# Designing a nanobody against a bacterial DUF4276 family protein

Target, a DUF4276 family protein: MRRIVVFCEDIGHEKVITGLLRKIVPNKLSTIETLSSRHGKGRALSELERYLVQIKNRHLSMPDAIVAAIDANCKGYNVKKNEIDGKVPKELSDIMPVIHAVPDPHVERWMLLDAYAFKIVFGKGCSVPKQKCEKDYYKKILNKAITDAGGYITLGWIEHAEEIIKNLDIEMICQQDDSVRRFIEEVRVLLKKWGDLA

Starting nanobody, numbered sequentially rather than by an antibody scheme: QVQLVESGGGLVQSGDSLRLSCTASGRTISDFLNGWYRQAPGKRRELVADIYESFPPTYADSVKGRFTISRDNTKDTVYLQMNSLKPEDTAVYYCNAWSLLLAKSYWGKGTQVTVSS

Structure prediction before any mutation:
């Protein structure tokens, strides 16, 4: 069975990324392990780099793939993708796939892409706001959309993440947002590559 | 929607090298998972190597260390460098482009590689 290890900025990213992986990756094909940074101060990438050094030095067994999840923020998708790639030792880059989960600008935007999924979960849809790089912009919109739809907010949108994800139309969200599309495409390519090995 | 044209096949001796090329038209190769497959007489078609973005290339165990896949996005061309060829490498080699969007493969017509003893 294949082993996938996920590095995330926080619990919100963890919920979204593992939820999407479970919709796409058959349970019988892989296990998913999560190693998360406590806060987005670059510690997720430092922890990834330290983990990969242990793999290179044979102190830990190599996973079949890594998923690195960090927001693009105001830096943009490609800058953050290159930061992830820059943490991978050259000894591993030729043998271990790294999947980039880089929400642009923030992961909360991904949760707003499918108005029909919102309607299924809360009885009322939502609208996708324009692309905007502003701290907490999508988080505030997401929390407000949930409360406006009659959902409760105790710990924020994270409480509802699994139910929203269960109802997401993967093809539709990929058409709406390039950052989620690129993530889904990388996962699908990995599955295709694994399926073609006889 | 995309057409693939292979070149570089031929008859060579054991130990020789060959370089196969596959040029895409209609779409850029960066939109695809690109691969080389081969089919020997009486055998099933098998993956030889594939390549996608910055992911590590995949190689069949029988060709690891001898074959190298690469691509040039500016020329929309995928290459297979085949070194230390063996008679067991004799097959028709096919270029493949797998569309992530359509979940559909596009195939070239194939190029014959024959390795004599």
């Amino acid at each position: 069975m294949r082993r996938i290890v996920v590095f995330c900025e926080d619990i919100g990213h963890e919920k979204v990324i593992t939820g999407l992986l479970r919709k796409i990756v058959p349970n019988k094909l892989s296990t998913i392990e999560t190693l998360s940074s406590r806060h987005g101060k670059g510690r997720a990438l430092s922890e990834l780099e330290r983990y990969l050094v242990q793999i290179k030095n044979r102190h830990l067994s190599m996973p079949d793939a890594i998923v690195a999840a960090i927001d693009a923020n105001c830096k943009g998708y490609n800058v953050k993708k290159n930061e992830i790639d820059g943490k991978v030792p050259k000894e591993l880059s030729d043998i271990m796939p790294v999947i980039h989960a880089v929400p642009d600008p923030h992961v909360e935007r991904w949760m707003l892409l499918d108005a029909y999924a919102f309607k299924i979960v809360f009885g009322k849809g939502c609208s996708v706001p324009k692309q905007k790089c502003e701290k907490d912009y999508y988080k505030k919109i997401l929390n407000k959309a949930i409360t406006d739809a009659g959902g409760y907010i105790t710990l924020g949108w994270i409480e509802h993440a699994e139910e929203i994800i269960k109802n997401l139309d993967i093809e539709m969200i990929c058409q709406q947002d390039d950052s989620v599309r690129r993530f889904i495409e990388e996962v699908r390519v990995l599955l295709k590559k694994w399926g073609d090995l006889a | 929607q995309v057409q693939l044209v292979e070149s570089g096949g031929g008859l060579v001796q054991s130990g020789d090298s060959l370089r196969l090329s596959c040029t895409a038209s209609g779409r850029t190769i960066s939109d695809f998972l690109n691969g080389w497959y081969r089919q020997a007489p009486g055998k099933r078609r098998e993956l030889v190597a594939d390549i996608y973005e910055s992911f590590p290339p995949t190689y069949a165990d029988s060709v690891k260390g001898r074959f190298t896949i690469s691509r040039d996005n500016t020329k929309d061309t995928v290459y297979l460098q085949m070194n230390s060829l063996k008679p067991e490498d004799t097959a028709v080699y096919y270029c493949n482009a797998w569309s992530l969007l359509l979940a559909k493969s596009y195939w070239g017509k194939g190029t014959q590689v024959t390795v004599s003893s």

Every structure and outcome here is a computer prediction, and none has been measured in a laboratory.

## The CDR2 loop

Problem: Nanobody Thr58 hydrogen-bonds to target Lys193 and rests against target Leu197. Would the p.Thr58Asn design be a stronger or a weaker candidate for binding?

Solution: Much weaker, the prediction suggests. The nanobody can no longer be placed reliably on the target, so there are no new contacts to inspect. Asparagine can also form hydrogen bonds, but its amide may not reproduce the reach and direction of threonine's hydroxyl. The starting nanobody remains the parent sequence, the best design so far and the one that receives the next mutation.

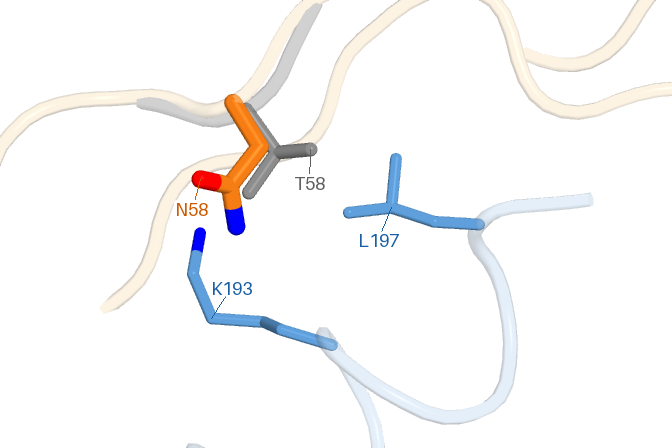
The p.Thr58Asn design is laid onto the parent's pose near target Lys193 and Leu197, with the old side chain gray, the new one orange and target residues blue. The close-ups each come from a single predicted structure, whose polar contacts are dashed; the description keeps to bonds found in a majority of the models.

Problem: Nanobody Phe55 lies against target Ile99, Glu186, Val189, Leu190 and Lys193. Is p.Phe55Ile a favourable change for binding?

Solution: No, it is predicted to be unfavourable. Ile55 still meets target Glu186, Val189 and Lys193 but misses Ile99 and Leu190. The hydrogen bond from framework Tyr37 to target Asp196 also disappears. Isoleucine is hydrophobic too, but it probably cannot span this patch as the flat ring does. Phe55 stays.

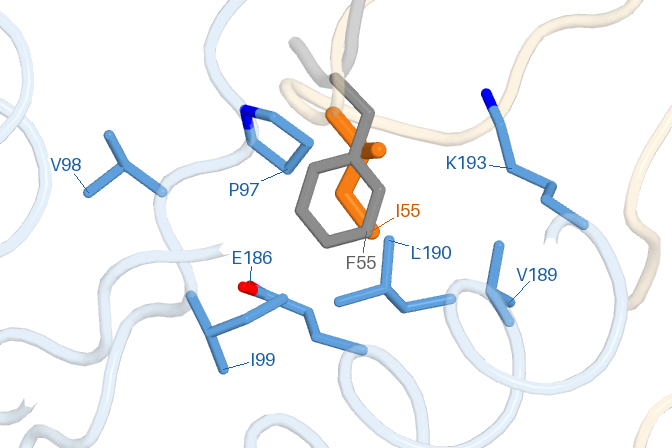
The p.Phe55Ile mutation is shown among target Ile99, Glu186, Val189, Leu190 and Lys193.

Problem: Nanobody Pro56 nestles against the target loop formed by Asp94, Ile95, Met96 and Pro97, while its backbone hydrogen-bonds to target Lys193. Is p.Pro56Val harmful or helpful?

Solution: Very harmful, according to the prediction, which finds no convincing arrangement of the complex. Proline's ring restricts the backbone, and it may hold CDR2 in a shape that meets the target's loop and helix together. Valine has similar bulk without that constraint. The parent sequence is unchanged.

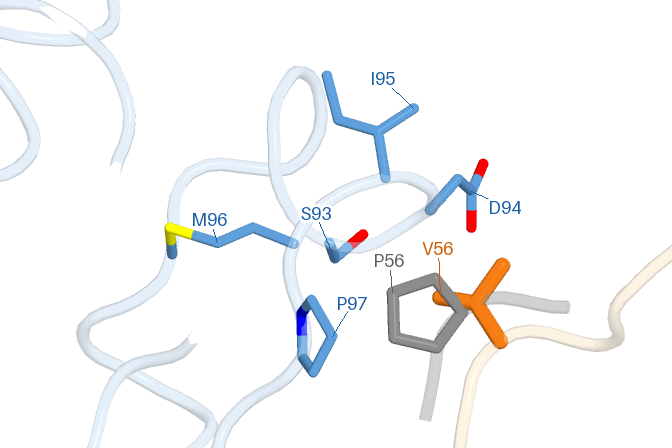
The p.Pro56Val mutation is shown beside target Asp94, Ile95, Met96 and Pro97.

## CDR3 along the target helix

Problem: Nanobody Ala103, in CDR3, makes no consistent contact with the target. Would p.Ala103Leu give a stronger or a weaker candidate?

Solution: Stronger, as modelled. Leu103 reaches target Arg188, and the likely benefit is that a longer hydrophobic side chain can lie along the nonpolar part of the arginine. Elsewhere, nanobody Phe55 loses touch with target Ile99, and nanobody Glu53 comes near the similarly charged target Glu186. The design improves despite both and becomes the parent sequence.

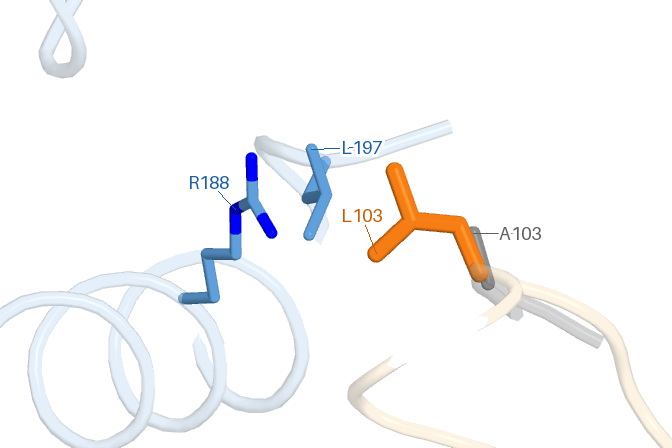
The p.Ala103Leu mutation is shown with target Arg188 and Leu197.

Problem: With nanobody Leu103 now resting on target Arg188, is p.Leu103Phe a favourable change?

Solution: No, the computed effect is unfavourable. Phe103 also contacts target Arg188, but nanobody Trp98, which touches that arginine in the parent sequence, no longer does. The larger, stiffer ring may disturb the packing of its neighbours without adding anything of its own. Leu103 is kept.

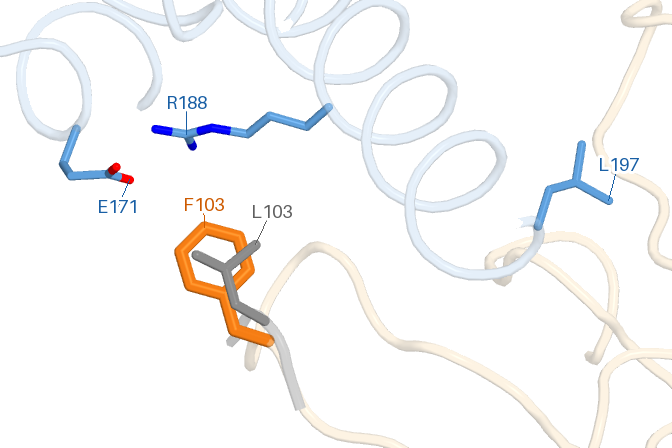
The p.Leu103Phe mutation is shown with target Glu171, Arg188 and Leu197.

Problem: Nanobody Leu100, also in CDR3, sits against Glu185 and Val189 on the target helix. Is p.Leu100Lys harmful or helpful?

Solution: Harmful in the prediction, and by a wide margin. No dependable binding geometry emerges. Lysine could in principle pair with target Glu185, but it also brings a charge to the hydrophobic Val189, on a helix that carries Arg181 and Arg188. This site probably needs nonpolar cover more than an ion pair, and the parent sequence keeps Leu100.

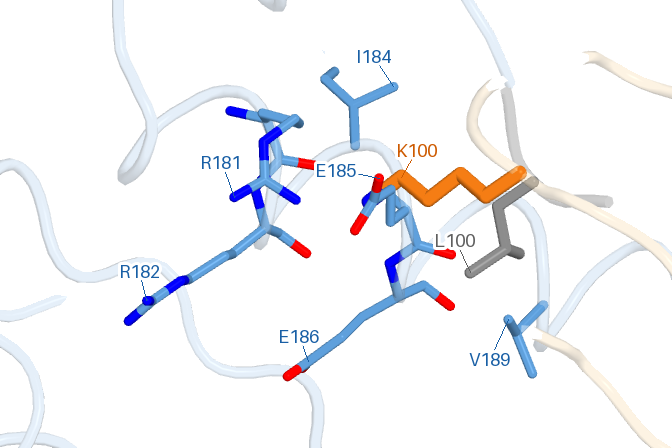
The p.Leu100Lys design is laid onto the parent's pose near target Arg181, Glu185, Glu186 and Val189.

## Aromatic and aliphatic side chains in CDR2 and CDR3

Problem: In CDR2, nanobody Tyr52 leans on target Val189. Would the p.Tyr52Glu design be a stronger or a weaker candidate?

Solution: Far weaker, the modelling indicates. Glu52 still touches target Val189, but the nanobody shifts position. Its Pro56 loses target Asp94 and Ile95, and its Glu53 moves away from target Glu186. A carboxylate is a poor partner for valine, and repulsion from the target's nearby Glu185 and Glu186 may contribute to the shift. The mutation is dropped.

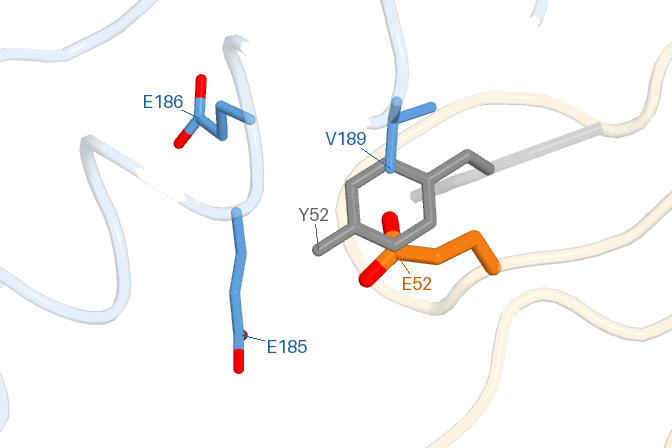
The p.Tyr52Glu mutation is shown with target Glu185, Glu186 and Val189.

Problem: Nanobody Leu101, in CDR3, has no stable target contact in the parent sequence. Is p.Leu101Arg a favourable change?

Solution: No, it is predicted to be strongly unfavourable, and the nanobody's placement becomes uncertain. The parent's contacts do not explain this result. Leucine might support the loop's shape, or the added positive charge might be unwelcome near the target's arginines. A residue without an obvious partner is therefore not necessarily free to vary. Leu101 stays.

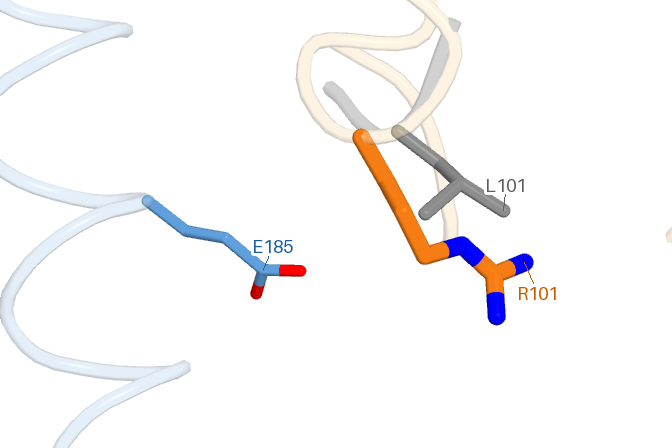
The p.Leu101Arg design is laid onto the parent's pose near target Glu185.

Problem: Back in CDR2, nanobody Phe55 now touches target Glu186, Val189, Leu190 and Lys193. Is p.Phe55Tyr harmful or helpful?

Solution: Severely harmful, by prediction, with no trustworthy model of the complex. Tyrosine adds only a hydroxyl at the tip of the ring. In a snug, largely nonpolar site, that group may lack room, or may have to shed its water without finding a hydrogen-bond partner. The parent sequence stands.

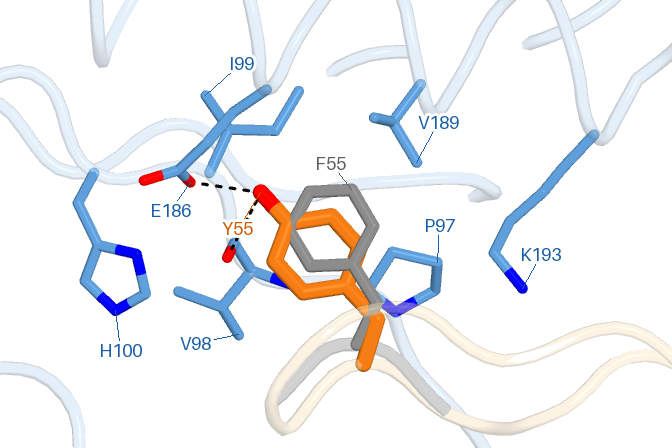
The p.Phe55Tyr mutation is shown among target Pro97, Val98, Ile99, His100, Glu186, Val189 and Lys193.

Problem: The same nanobody Phe55, against target Glu186, Val189, Leu190 and Lys193, is changed by p.Phe55Val. Is this design a stronger or a weaker candidate?

Solution: Much weaker, it seems from the prediction, which again cannot settle on a bound arrangement. Valine is shorter than isoleucine and probably leaves more of the site empty. Taken together, the isoleucine, tyrosine and valine designs suggest that this position needs both the reach of a ring and a nonpolar tip. Phe55 is retained.

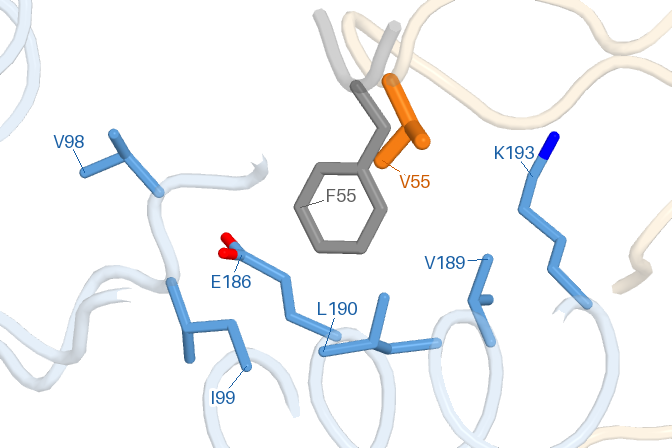
The p.Phe55Val mutation is shown among target Ile99, Glu186, Val189, Leu190 and Lys193.

## The target's helical face from Glu185 to Leu197

Problem: Nanobody Trp98, in CDR3, contacts target Arg188, Lys192 and Leu197. Is p.Trp98Phe a favourable change?

Solution: Yes, it is predicted to be favourable. Phe98 keeps target Lys192 and Leu197 but lets go of Arg188, which now hydrogen-bonds to the backbone of nanobody Leu100. Nanobody Phe55 gains target Pro97 and Ile99 while losing Lys193. The smaller ring may preserve the useful packing while leaving the arginine room to reach the CDR3 backbone. This design, which also carries Leu103, becomes the parent sequence.

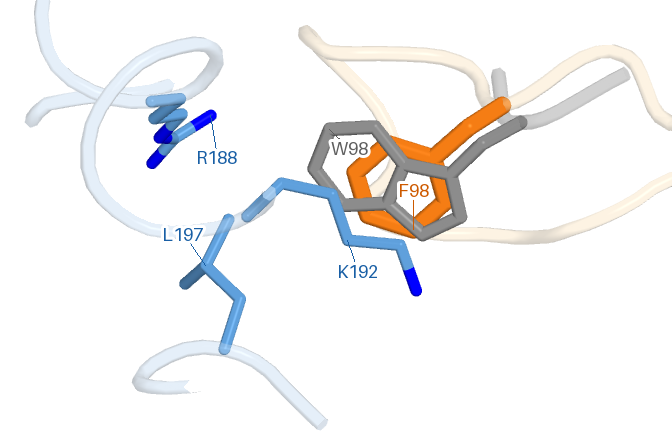
The p.Trp98Phe mutation is shown with target Arg188, Lys192 and Leu197.

Problem: Nanobody Phe98 lies against target Lys192 and Leu197. Is p.Phe98Val harmful or helpful?

Solution: Very harmful, as computed. Val98 only grazes target Lys192 and no longer reaches Leu197. Nanobody Asp31 comes near the negative charge of target Glu185, and nanobody Phe55 regains target Lys193. Either aromatic ring can cover the hydrocarbon stem of Lys192, whereas valine is probably too short to do so. Phe98 stays.

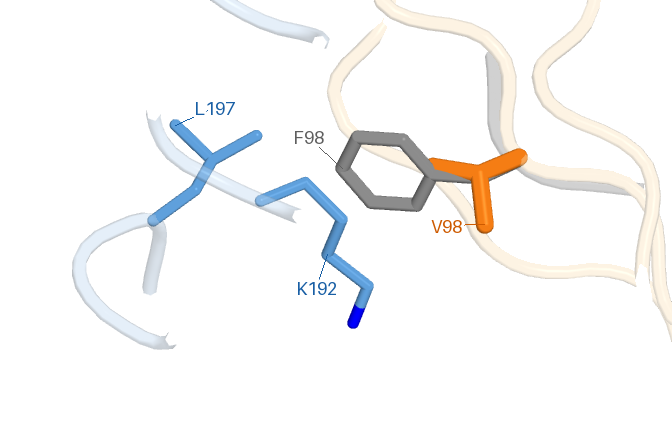
The p.Phe98Val mutation is shown with target Lys192 and Leu197.

Problem: In the current parent sequence, Thr58 of CDR2 still hydrogen-bonds to target Lys193. Would p.Thr58Ala make a stronger or a weaker candidate?

Solution: A weaker one, the prediction suggests. Ala58 makes only glancing contact with target Lys193 and has no hydroxyl to accept a hydrogen bond. The missing bond is the likeliest cost, and the mutation is not carried forward.

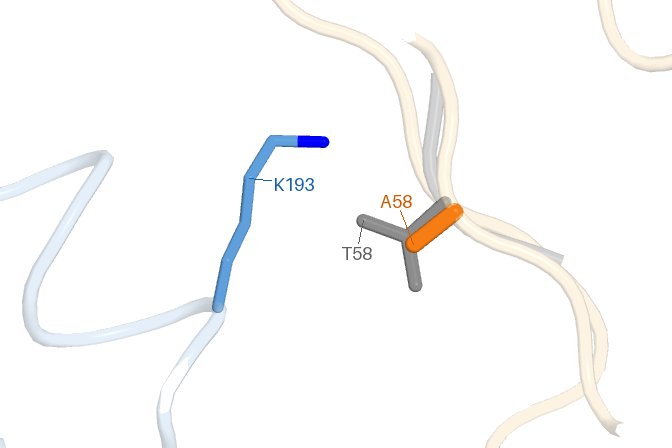
The p.Thr58Ala mutation is shown beside target Lys193.

Problem: Leu100 of CDR3 now contacts target Glu185, Arg188 and Val189, and its backbone hydrogen-bonds to Arg188. Is p.Leu100Pro a favourable change?

Solution: Yes, the modelled effect is favourable. Pro100 gives up the packing against target Arg188 but keeps the backbone hydrogen bond, along with the contacts to Glu185 and Val189. Nanobody Leu33, in CDR1, gains target Val189 and Lys193, and nanobody Phe55 gains target Leu190. Meanwhile, nanobody Leu101 and Leu103 lose contacts they had in the parent with target Cys174 and Leu197, respectively. Unlike lysine, proline keeps the site nonpolar, and it may also stiffen CDR3 in a shape that fits the helix. This design becomes the parent sequence.

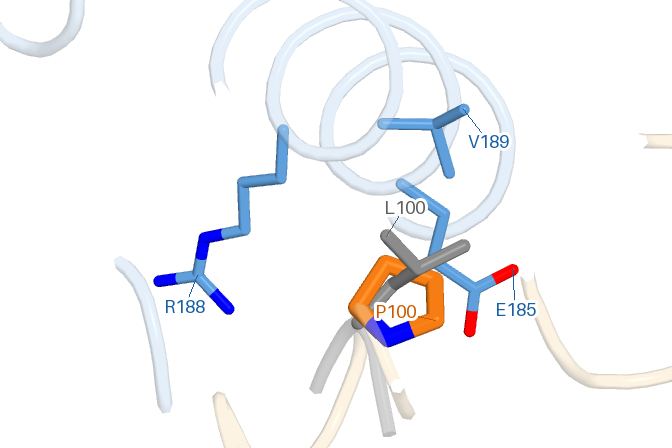
The p.Leu100Pro mutation is shown with target Glu185, Arg188 and Val189.

Problem: In this parent sequence, nanobody Thr58 hydrogen-bonds to target Lys193 and touches target Leu197. Is p.Thr58Leu harmful or helpful?

Solution: Harmful, according to the prediction. Leu58 lies against both target residues but cannot make the side-chain hydrogen bond, and hydrophobic contact apparently does not compensate. Since asparagine and alanine also fall short, the position seems to prefer a compact side chain with a well-placed hydroxyl. Thr58 is kept.

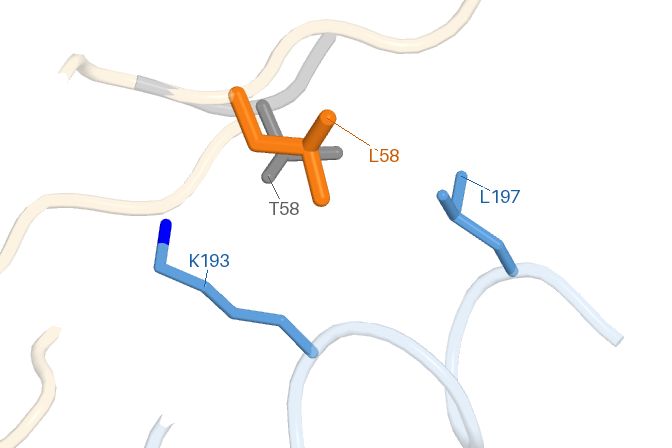
The p.Thr58Leu mutation is shown with target Lys193 and Leu197.

## The whole interface

The best design is p.Trp98Phe/p.Leu100Pro/p.Ala103Leu. It is predicted to be a far better candidate than the starting nanobody, and its interface is modelled with confidence.

Its sequence: QVQLVESGGGLVQSGDSLRLSCTASGRTISDFLNGWYRQAPGKRRELVADIYESFPPTYADSVKGRFTISRDNTKDTVYLQMNSLKPEDTAVYYCNAFSPLLLKSYWGKGTQVTVSS

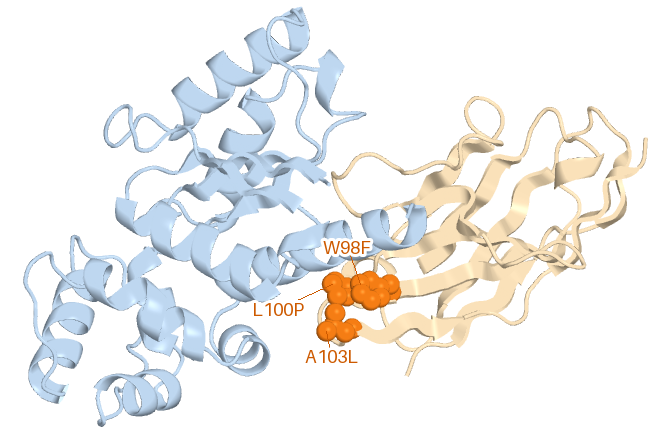
The whole final complex is shown with the target pale blue, the nanobody pale orange and the side chains that differ from the start as orange spheres.

The predictions favour a binder that covers the target's helical face around Val189 with nonpolar side chains and offers precisely placed polar partners to its charged residues. In CDR2, they favour phenylalanine at 55 against target Val189 and Leu190, proline at 56 against the target loop from Asp94 to Pro97, and tyrosine over glutamate at 52. Target Lys193 is a polar hub, held by the nanobody's Thr58 hydroxyl, its Pro56 backbone and a salt bridge from its Asp50. Nanobody Leu33 adds cover over target Val189, Lys192 and Lys193, while framework Tyr37 and Leu47 meet target Asp196. The roles of Leu33, Tyr37, Leu47 and Asp50 rest on modelled contacts alone, since no design varies them.

In CDR3, the predictions favour hydrophobic residues of the appropriate size: phenylalanine at 98 against target Lys192, proline at 100 against target Glu185 and Val189, and leucine at 103 against target Arg188. Leucine is also preferred to arginine at 101, where in the best design it touches target Arg181. The backbones of nanobody residues 100 and 101 both hydrogen-bond to target Arg188.

The changes to avoid in the nanobody, on these predictions, are a negative charge at 52, a positive charge at 100 or 101, a short branched side chain in place of the ring at 55, 56 or 98, a hydroxyl on the ring at 55, phenylalanine at 103, and the loss of threonine at 58.